Substitutions in a minibinder against ribosome hibernation promoting factor

The starting design is an 81-residue minibinder that lays its first and third helices against a mostly helical face of its target, the ribosome hibernation promoting factor of Klebsiella oxytoca. Every structure and binding outcome here is computed, not measured.

Target sequence: MQLNITGHNVEITPAMRDFVTAKFSKLEQFFDRINQVYIVLKVEKVTQIADANLHVNGGEIHASAEGQDMYAAIDGLIDKLARQLTKHKDKLKQH

Starting design: SIRAARARVLAIMNALDDIYYRLLYEAGENGEEEDDDAEAEAAEDEEEPPPGTVLGMIERVRRRQRRARRAYRALDILLNQ

In silico complex, binder last:
Amino acid sequence: MQLNITGHNVEITPAMRDFVTAKFSKLEQFFDRINQVYIVLKVEKVTQIADANLHVNGGEIHASAEGQDMYAAIDGLIDKLARQLTKHKDKLKQH
Amino acid sequence: SIRAARARVLAIMNALDDIYYRLLYEAGENGEEEDDDAEAEAAEDEEEPPPGTVLGMIERVRRRQRRARRAYRALDILLNQ
């Protein structure tokens, strides 16, 4: 898994990098079909936004979330991605 | 130390995430979907999860994930002072 983290109008601190890395590492460990992750952490006006595109076997998954702080936004983003990964896995069970 | 506590909180979140993903997978198998967009932030003890359901267990784990995340943020703020 290749993880790319980009910040727009926000400093990506070591704590944020650790948090993001741990979350995506856990996703890869459980779903194991994630090839590349492109995550953008951005602040627009007063909104904290986490946006990601995942390249997986069989396609791409995208999600975006916002929160009261960047960690909340990342948490919501991961939740949306996990739910999409679960549905992607179910499609493989169909012949 | 605060740094060690932050690392321990991250480890707790990893364990909670593992449980959460197993529950999401079970919910998808059973055709149980969704309420994820309807969650209120920082809900105290007002919501009682439905007993004995996968969705109820998901709600409980999600609350713990949010609590752990808030602890991680608080410890990070302390380290930046």

On helix 1, binder L10 and M13 meet target F19, while binder Y21 lies against target F30 and F31. On helix 3, binder R62 and R69 pair with target D75, and binder R73 with target D69. Each mutant is compared with the parent, the best design so far.

Binder Y21 touches target K26, L27, F30, F31 and A82. True or false: relative to the parent, Y21F would favor binding?

Prediction: False; binding would be about the same. Phenylalanine keeps these neighbors and adds target I78, suggesting that the hydroxyl is dispensable in this parent, which stays in place.

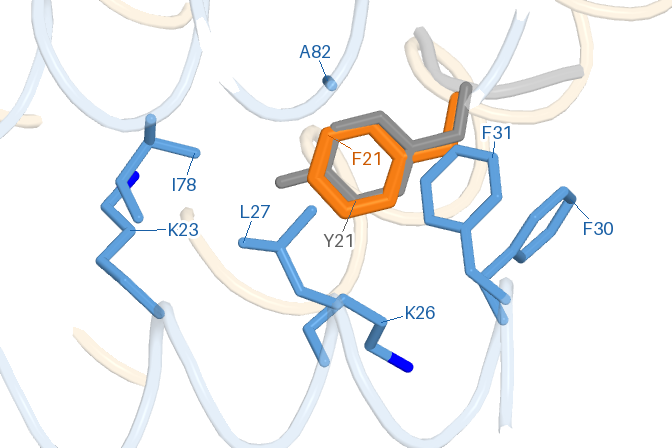
Y21F, with the old side chain gray, the new one orange and target residues, including L27, F30, F31 and I78, blue. In every panel, a dashed line is a polar contact in that particular model; only those that persist from model to model count as bonds in the text.

Y21V puts a small branched side chain in place of that same ring. Is it predicted to improve on the parent?

Prediction: No, roughly equal. Valine reaches only target F30 and F31, while binder N14 gains a hydrogen bond to target K26. New contacts along helix 1 may offset the loss. The parent is unchanged.

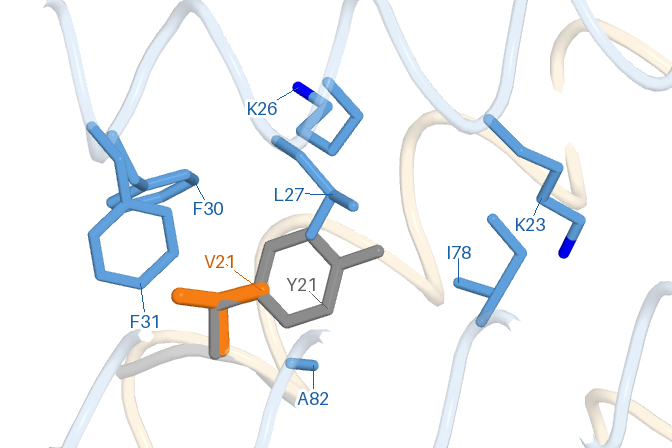
Y21V among target K26, L27, F30, F31 and A82.

Binder R22, on helix 1, rests against target F30. Is R22M a gain, a loss or neutral for binding?

Prediction: Neutral, and it is not kept. Methionine also meets target F30, so that contact probably needs no positive charge.

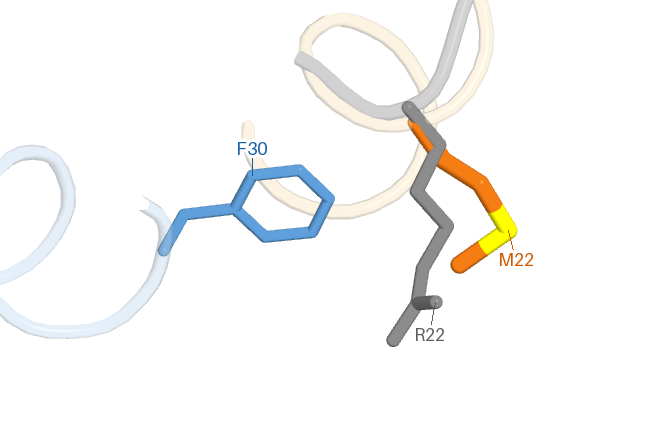
R22M beside target F30.

Binder R69, on helix 3, contacts target F19, Y71 and A72 and forms a salt bridge with target D75. Does R69D help or hurt?

Prediction: It hurts badly and is dropped. The aspartate pairs with target K23 but sits close to negatively charged target D75, and no longer reaches Y71 or A72. Binder L10 also loses its contacts. Trading attraction for repulsion, with a shorter side chain, probably unsettles both helices.

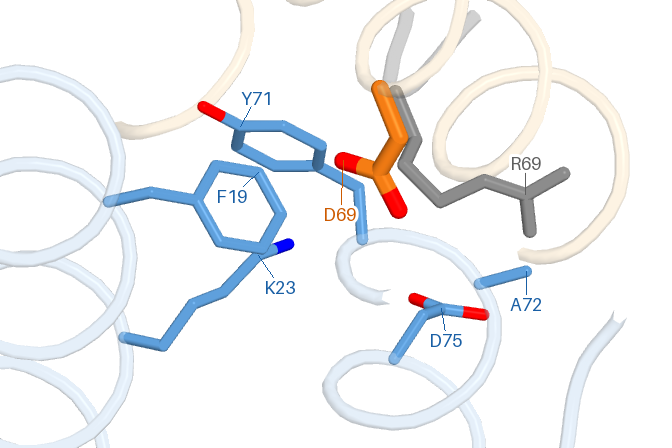
R69D with target F19, K23, Y71, A72 and D75.

On helix 1, binder D18 touches target K26 and binder R22 touches target F30. How does D18A + R22A look for binding?

Prediction: Unremarkable, with binding about unchanged, so the parent stays. Binder A18 only grazes target K26 and F30, while binder A22 still meets F30. Neither original side chain appears essential.

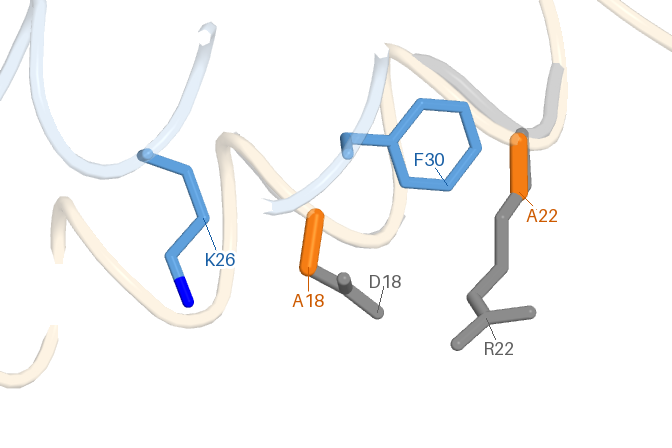
D18A + R22A beside target K26 and F30.

On helix 3, binder R62 pairs with target D75 and touches D79, while binder R73 pairs with target D69 and touches Y71. Is binding better after R62N + R73F, or not?

Prediction: Not; it is far worse, and the pair is rejected. The asparagine makes no lasting contact, and the phenylalanine keeps only target Y71. Losing the salt bridges is the likely cause, though the two effects cannot be separated.

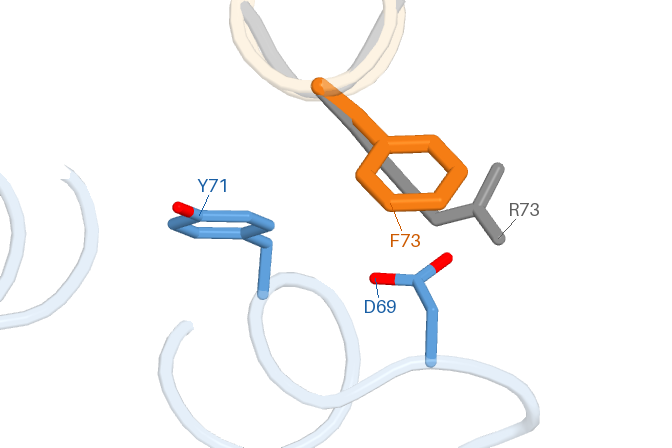
R73F beside target D69 and Y71.

Binder R22 leans on target F30, whereas binder D35, in the loop after helix 1, has no stable partner on the target. True or false: R22A + D35M would favor binding?

Prediction: True, and this mutant becomes the parent. The alanine merely brushes target F30, and the methionine makes no persistent contact. The contacts do not explain the gain, and neither substitution can be credited alone.

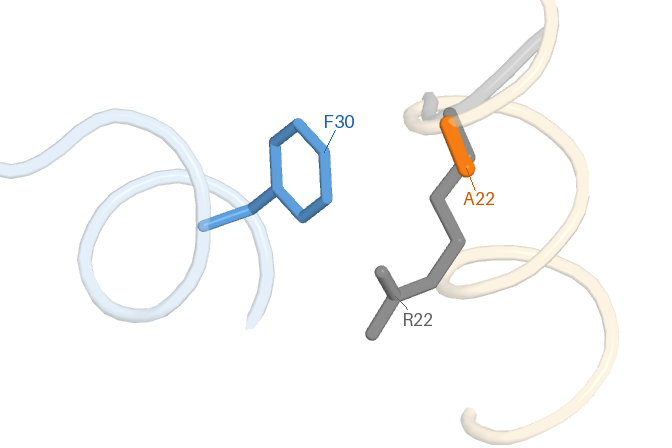
R22A beside target F30.

Binder G28, on helix 1, scarcely reaches target T86. Is G28D predicted to improve on the parent?

Prediction: Yes, a slight improvement, and it is carried forward. Aspartate settles against target T86 and forms salt bridges with target K87 and K89. An acidic side chain plausibly suits this lysine-rich edge, where glycine offers no charge.

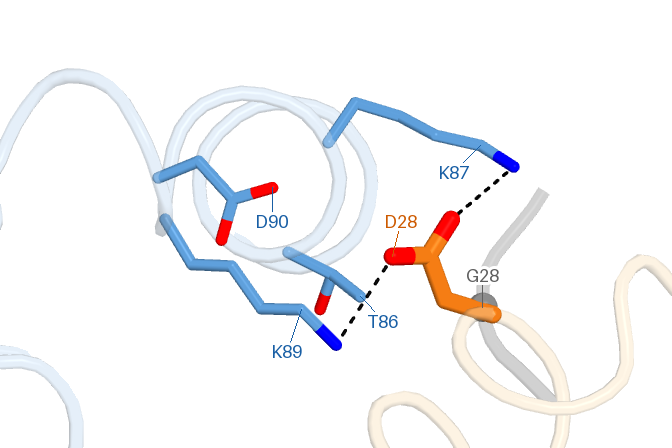
G28D with target T86, K87, K89 and D90.

Binder N14, on helix 1, touches target K26, and binder D37, on helix 2, lies against the like-charged target D79. Is N14M + D37E a gain, a loss or neutral?

Prediction: A slight loss, so neither is kept. The methionine adds contact with target A22, but the longer glutamate approaches both target D75 and D79, and binder R62 loses its salt bridge to D79. Repulsion may outweigh the added packing, although either substitution could be responsible.

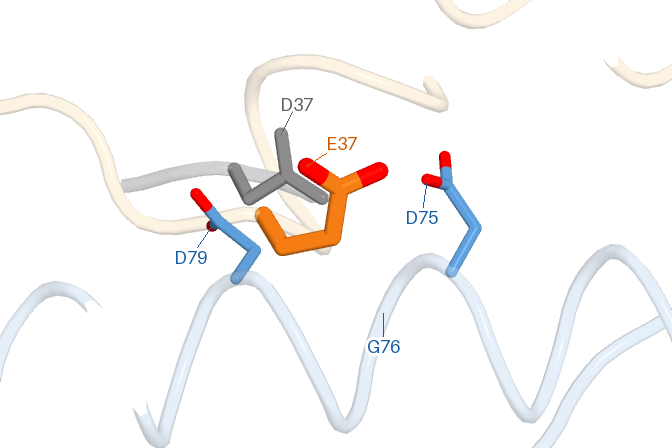
D37E with target D75, G76 and D79.

Binder D17, on helix 1, forms a salt bridge with target K23 and touches target K26. Does D17Y help or hurt?

Prediction: It hurts greatly, and D17 stays. Tyrosine hydrogen-bonds to target K23 and D75 and reaches I78, but binder Y20 and the backbone of binder M35 lose their hydrogen bonds to target R83. The bulky, neutral ring probably cannot replace the charge pair and may disturb its neighbors.

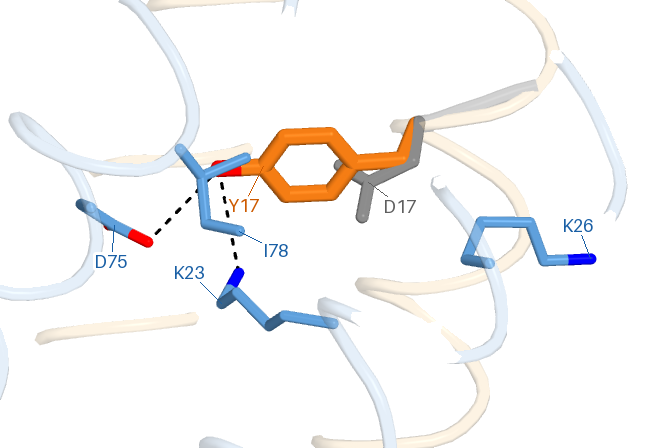
D17Y with target K23, K26, D75 and I78.

In the current parent, binder Y21 still sits among target K26, L27, F30, F31 and A82. How does Y21F look for binding in this background?

Prediction: Poor; binding deteriorates, and tyrosine is retained. Phenylalanine makes the same contacts as when this substitution is neutral in the starting design, so they do not explain the difference. Binder R62 loses its salt bridge to target D79, hinting that the effect depends on the surrounding interface.

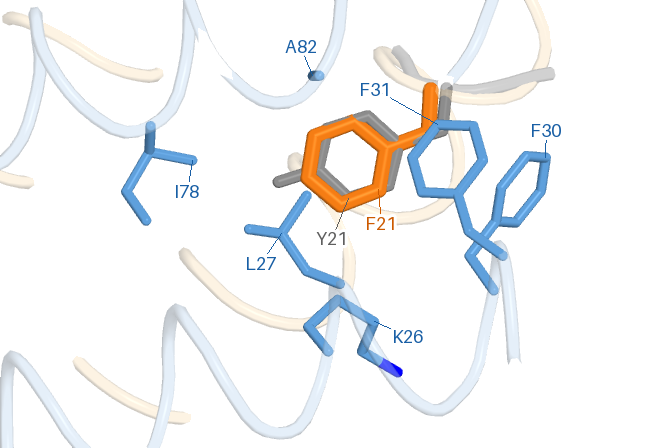
Y21F among target K26, L27, F30, F31, I78 and A82.

Binder Y72, on helix 3, contacts target A15, F19 and Y71 and hydrogen-bonds to the backbone of A15. Is binding better after Y72L, or not?

Prediction: Not better; about unchanged, so the parent stands. Leucine still covers target F19 and Y71, while binder R6 picks up a hydrogen bond to the target A15 backbone and a salt bridge with target D18. These may compensate for the missing tyrosine.

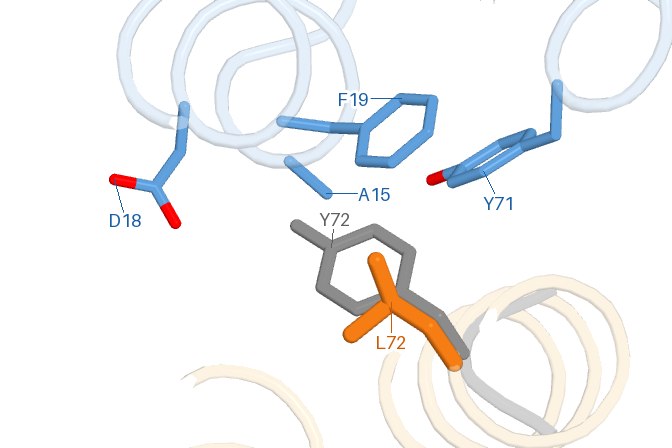
Y72L with target A15, D18, F19 and Y71.

Binder R62 now bridges target D75 and D79, and binder R73 pairs with target D69 while touching Y71. True or false: R62T + R73N would favor binding?

Prediction: False; it would strongly disfavor binding, and it is discarded. The threonine has no consistent contact, and the asparagine touches target D69 and Y71 without a salt bridge. As with R62N + R73F, this acidic surface seems to need positive charge from at least one of the two positions.

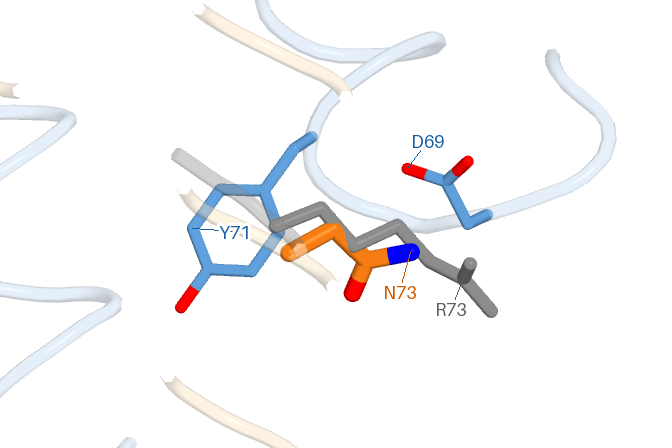
R73N beside target D69 and Y71.

Binder E34, in the loop, makes only glancing contact with target R83. Is E34V predicted to improve on the parent?

Prediction: Yes, an improvement, and it becomes the parent. Valine rests against target R83, binder E33 pairs with target K87 in place of binder D28, and binder D36 pairs with R83. Nonpolar contact with the arginine's long side chain may help position the loop's remaining acids.

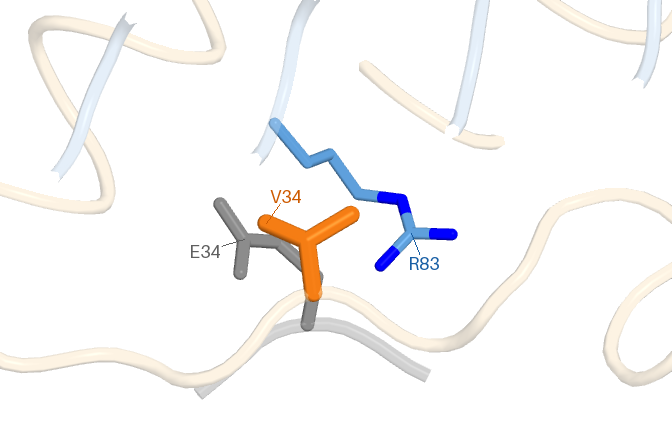
E34V beside target R83.

Binder V34 lies against target R83. Is V34Y a gain, a loss or neutral for binding?

Prediction: A loss, so valine stays. Tyrosine hydrogen-bonds to target D79 but leaves R83, which also loses its contact with binder L24 and its salt bridge with binder D36. The larger ring probably disrupts the arrangement around that arginine.

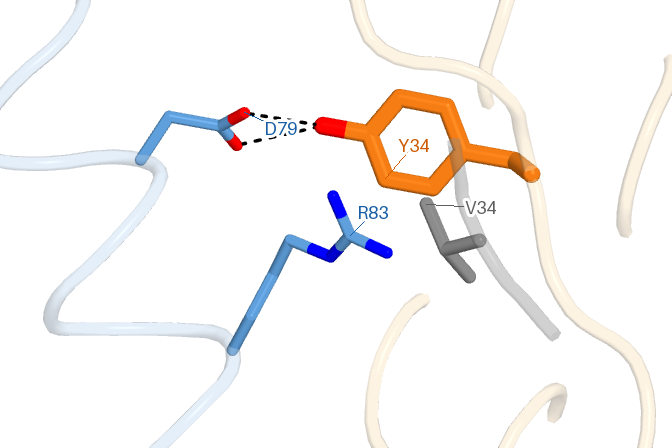
V34Y with target D79 and R83.

Binder Y21 spans target K26, L27, F30, F31 and A82, while binder D37 touches target D79 and hydrogen-bonds to it through its own backbone. Does Y21L + D37E help or hurt?

Prediction: It hurts slightly and is not kept. The glutamate preserves the contacts with target D79, whereas the leucine reaches only target L27 and F30. Reduced packing could contribute, but the smaller valine is tolerated in the starting design and D37E appears in another slight loss, so the cause remains open.

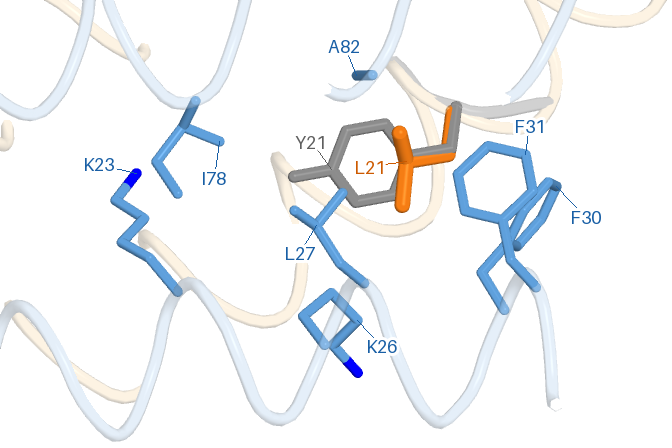
Y21L among target K26, L27, F30, F31 and A82.

The best design overall carries R22A + G28D + E34V + D35M. It is predicted to bind far better than the starting design, and its interface is modelled with confidence.

Final design: SIRAARARVLAIMNALDDIYYALLYEADENGEEVMDDAEAEAAEDEEEPPPGTVLGMIERVRRRQRRARRAYRALDILLNQ

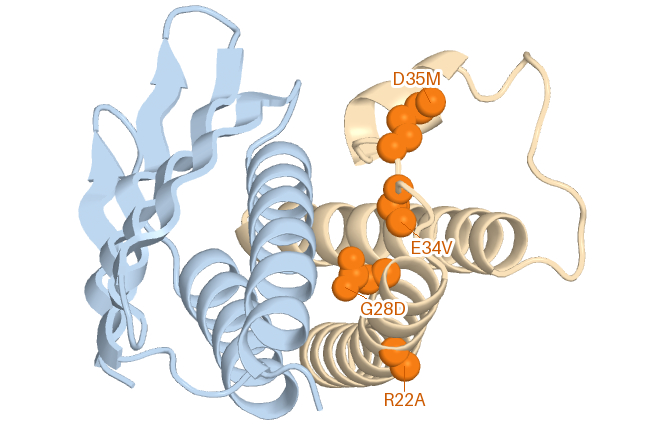
The final complex, with the target pale blue, the binder pale orange and side chains that differ from the start as orange spheres.

Against this target, the predictions favor matched charges around a nonpolar center. On helix 3, they favor arginine at binder position 69, facing target D75, and keeping binder R62 and R73, tested only together, opposite target D79 and D69. On helix 1, they favor aspartate at position 17 for target K23 and, more mildly, at position 28 near target T86. In the loop, compact, nonpolar valine at position 34 suits target R83 better than glutamate or tyrosine. Binder A22 and M35 are favored as a pair, for unclear reasons.

In the modelled center, binder L10, M13 and Y72 cover target F19, with leucine an acceptable alternative at 72. Tyrosine is the safest choice at binder position 21, against target L27, F30 and F31, where tolerance of a replacement varies with the parent. The predictions argue most strongly against an acid at binder position 69, neutral residues at both 62 and 73, and a bulky aromatic in place of binder D17.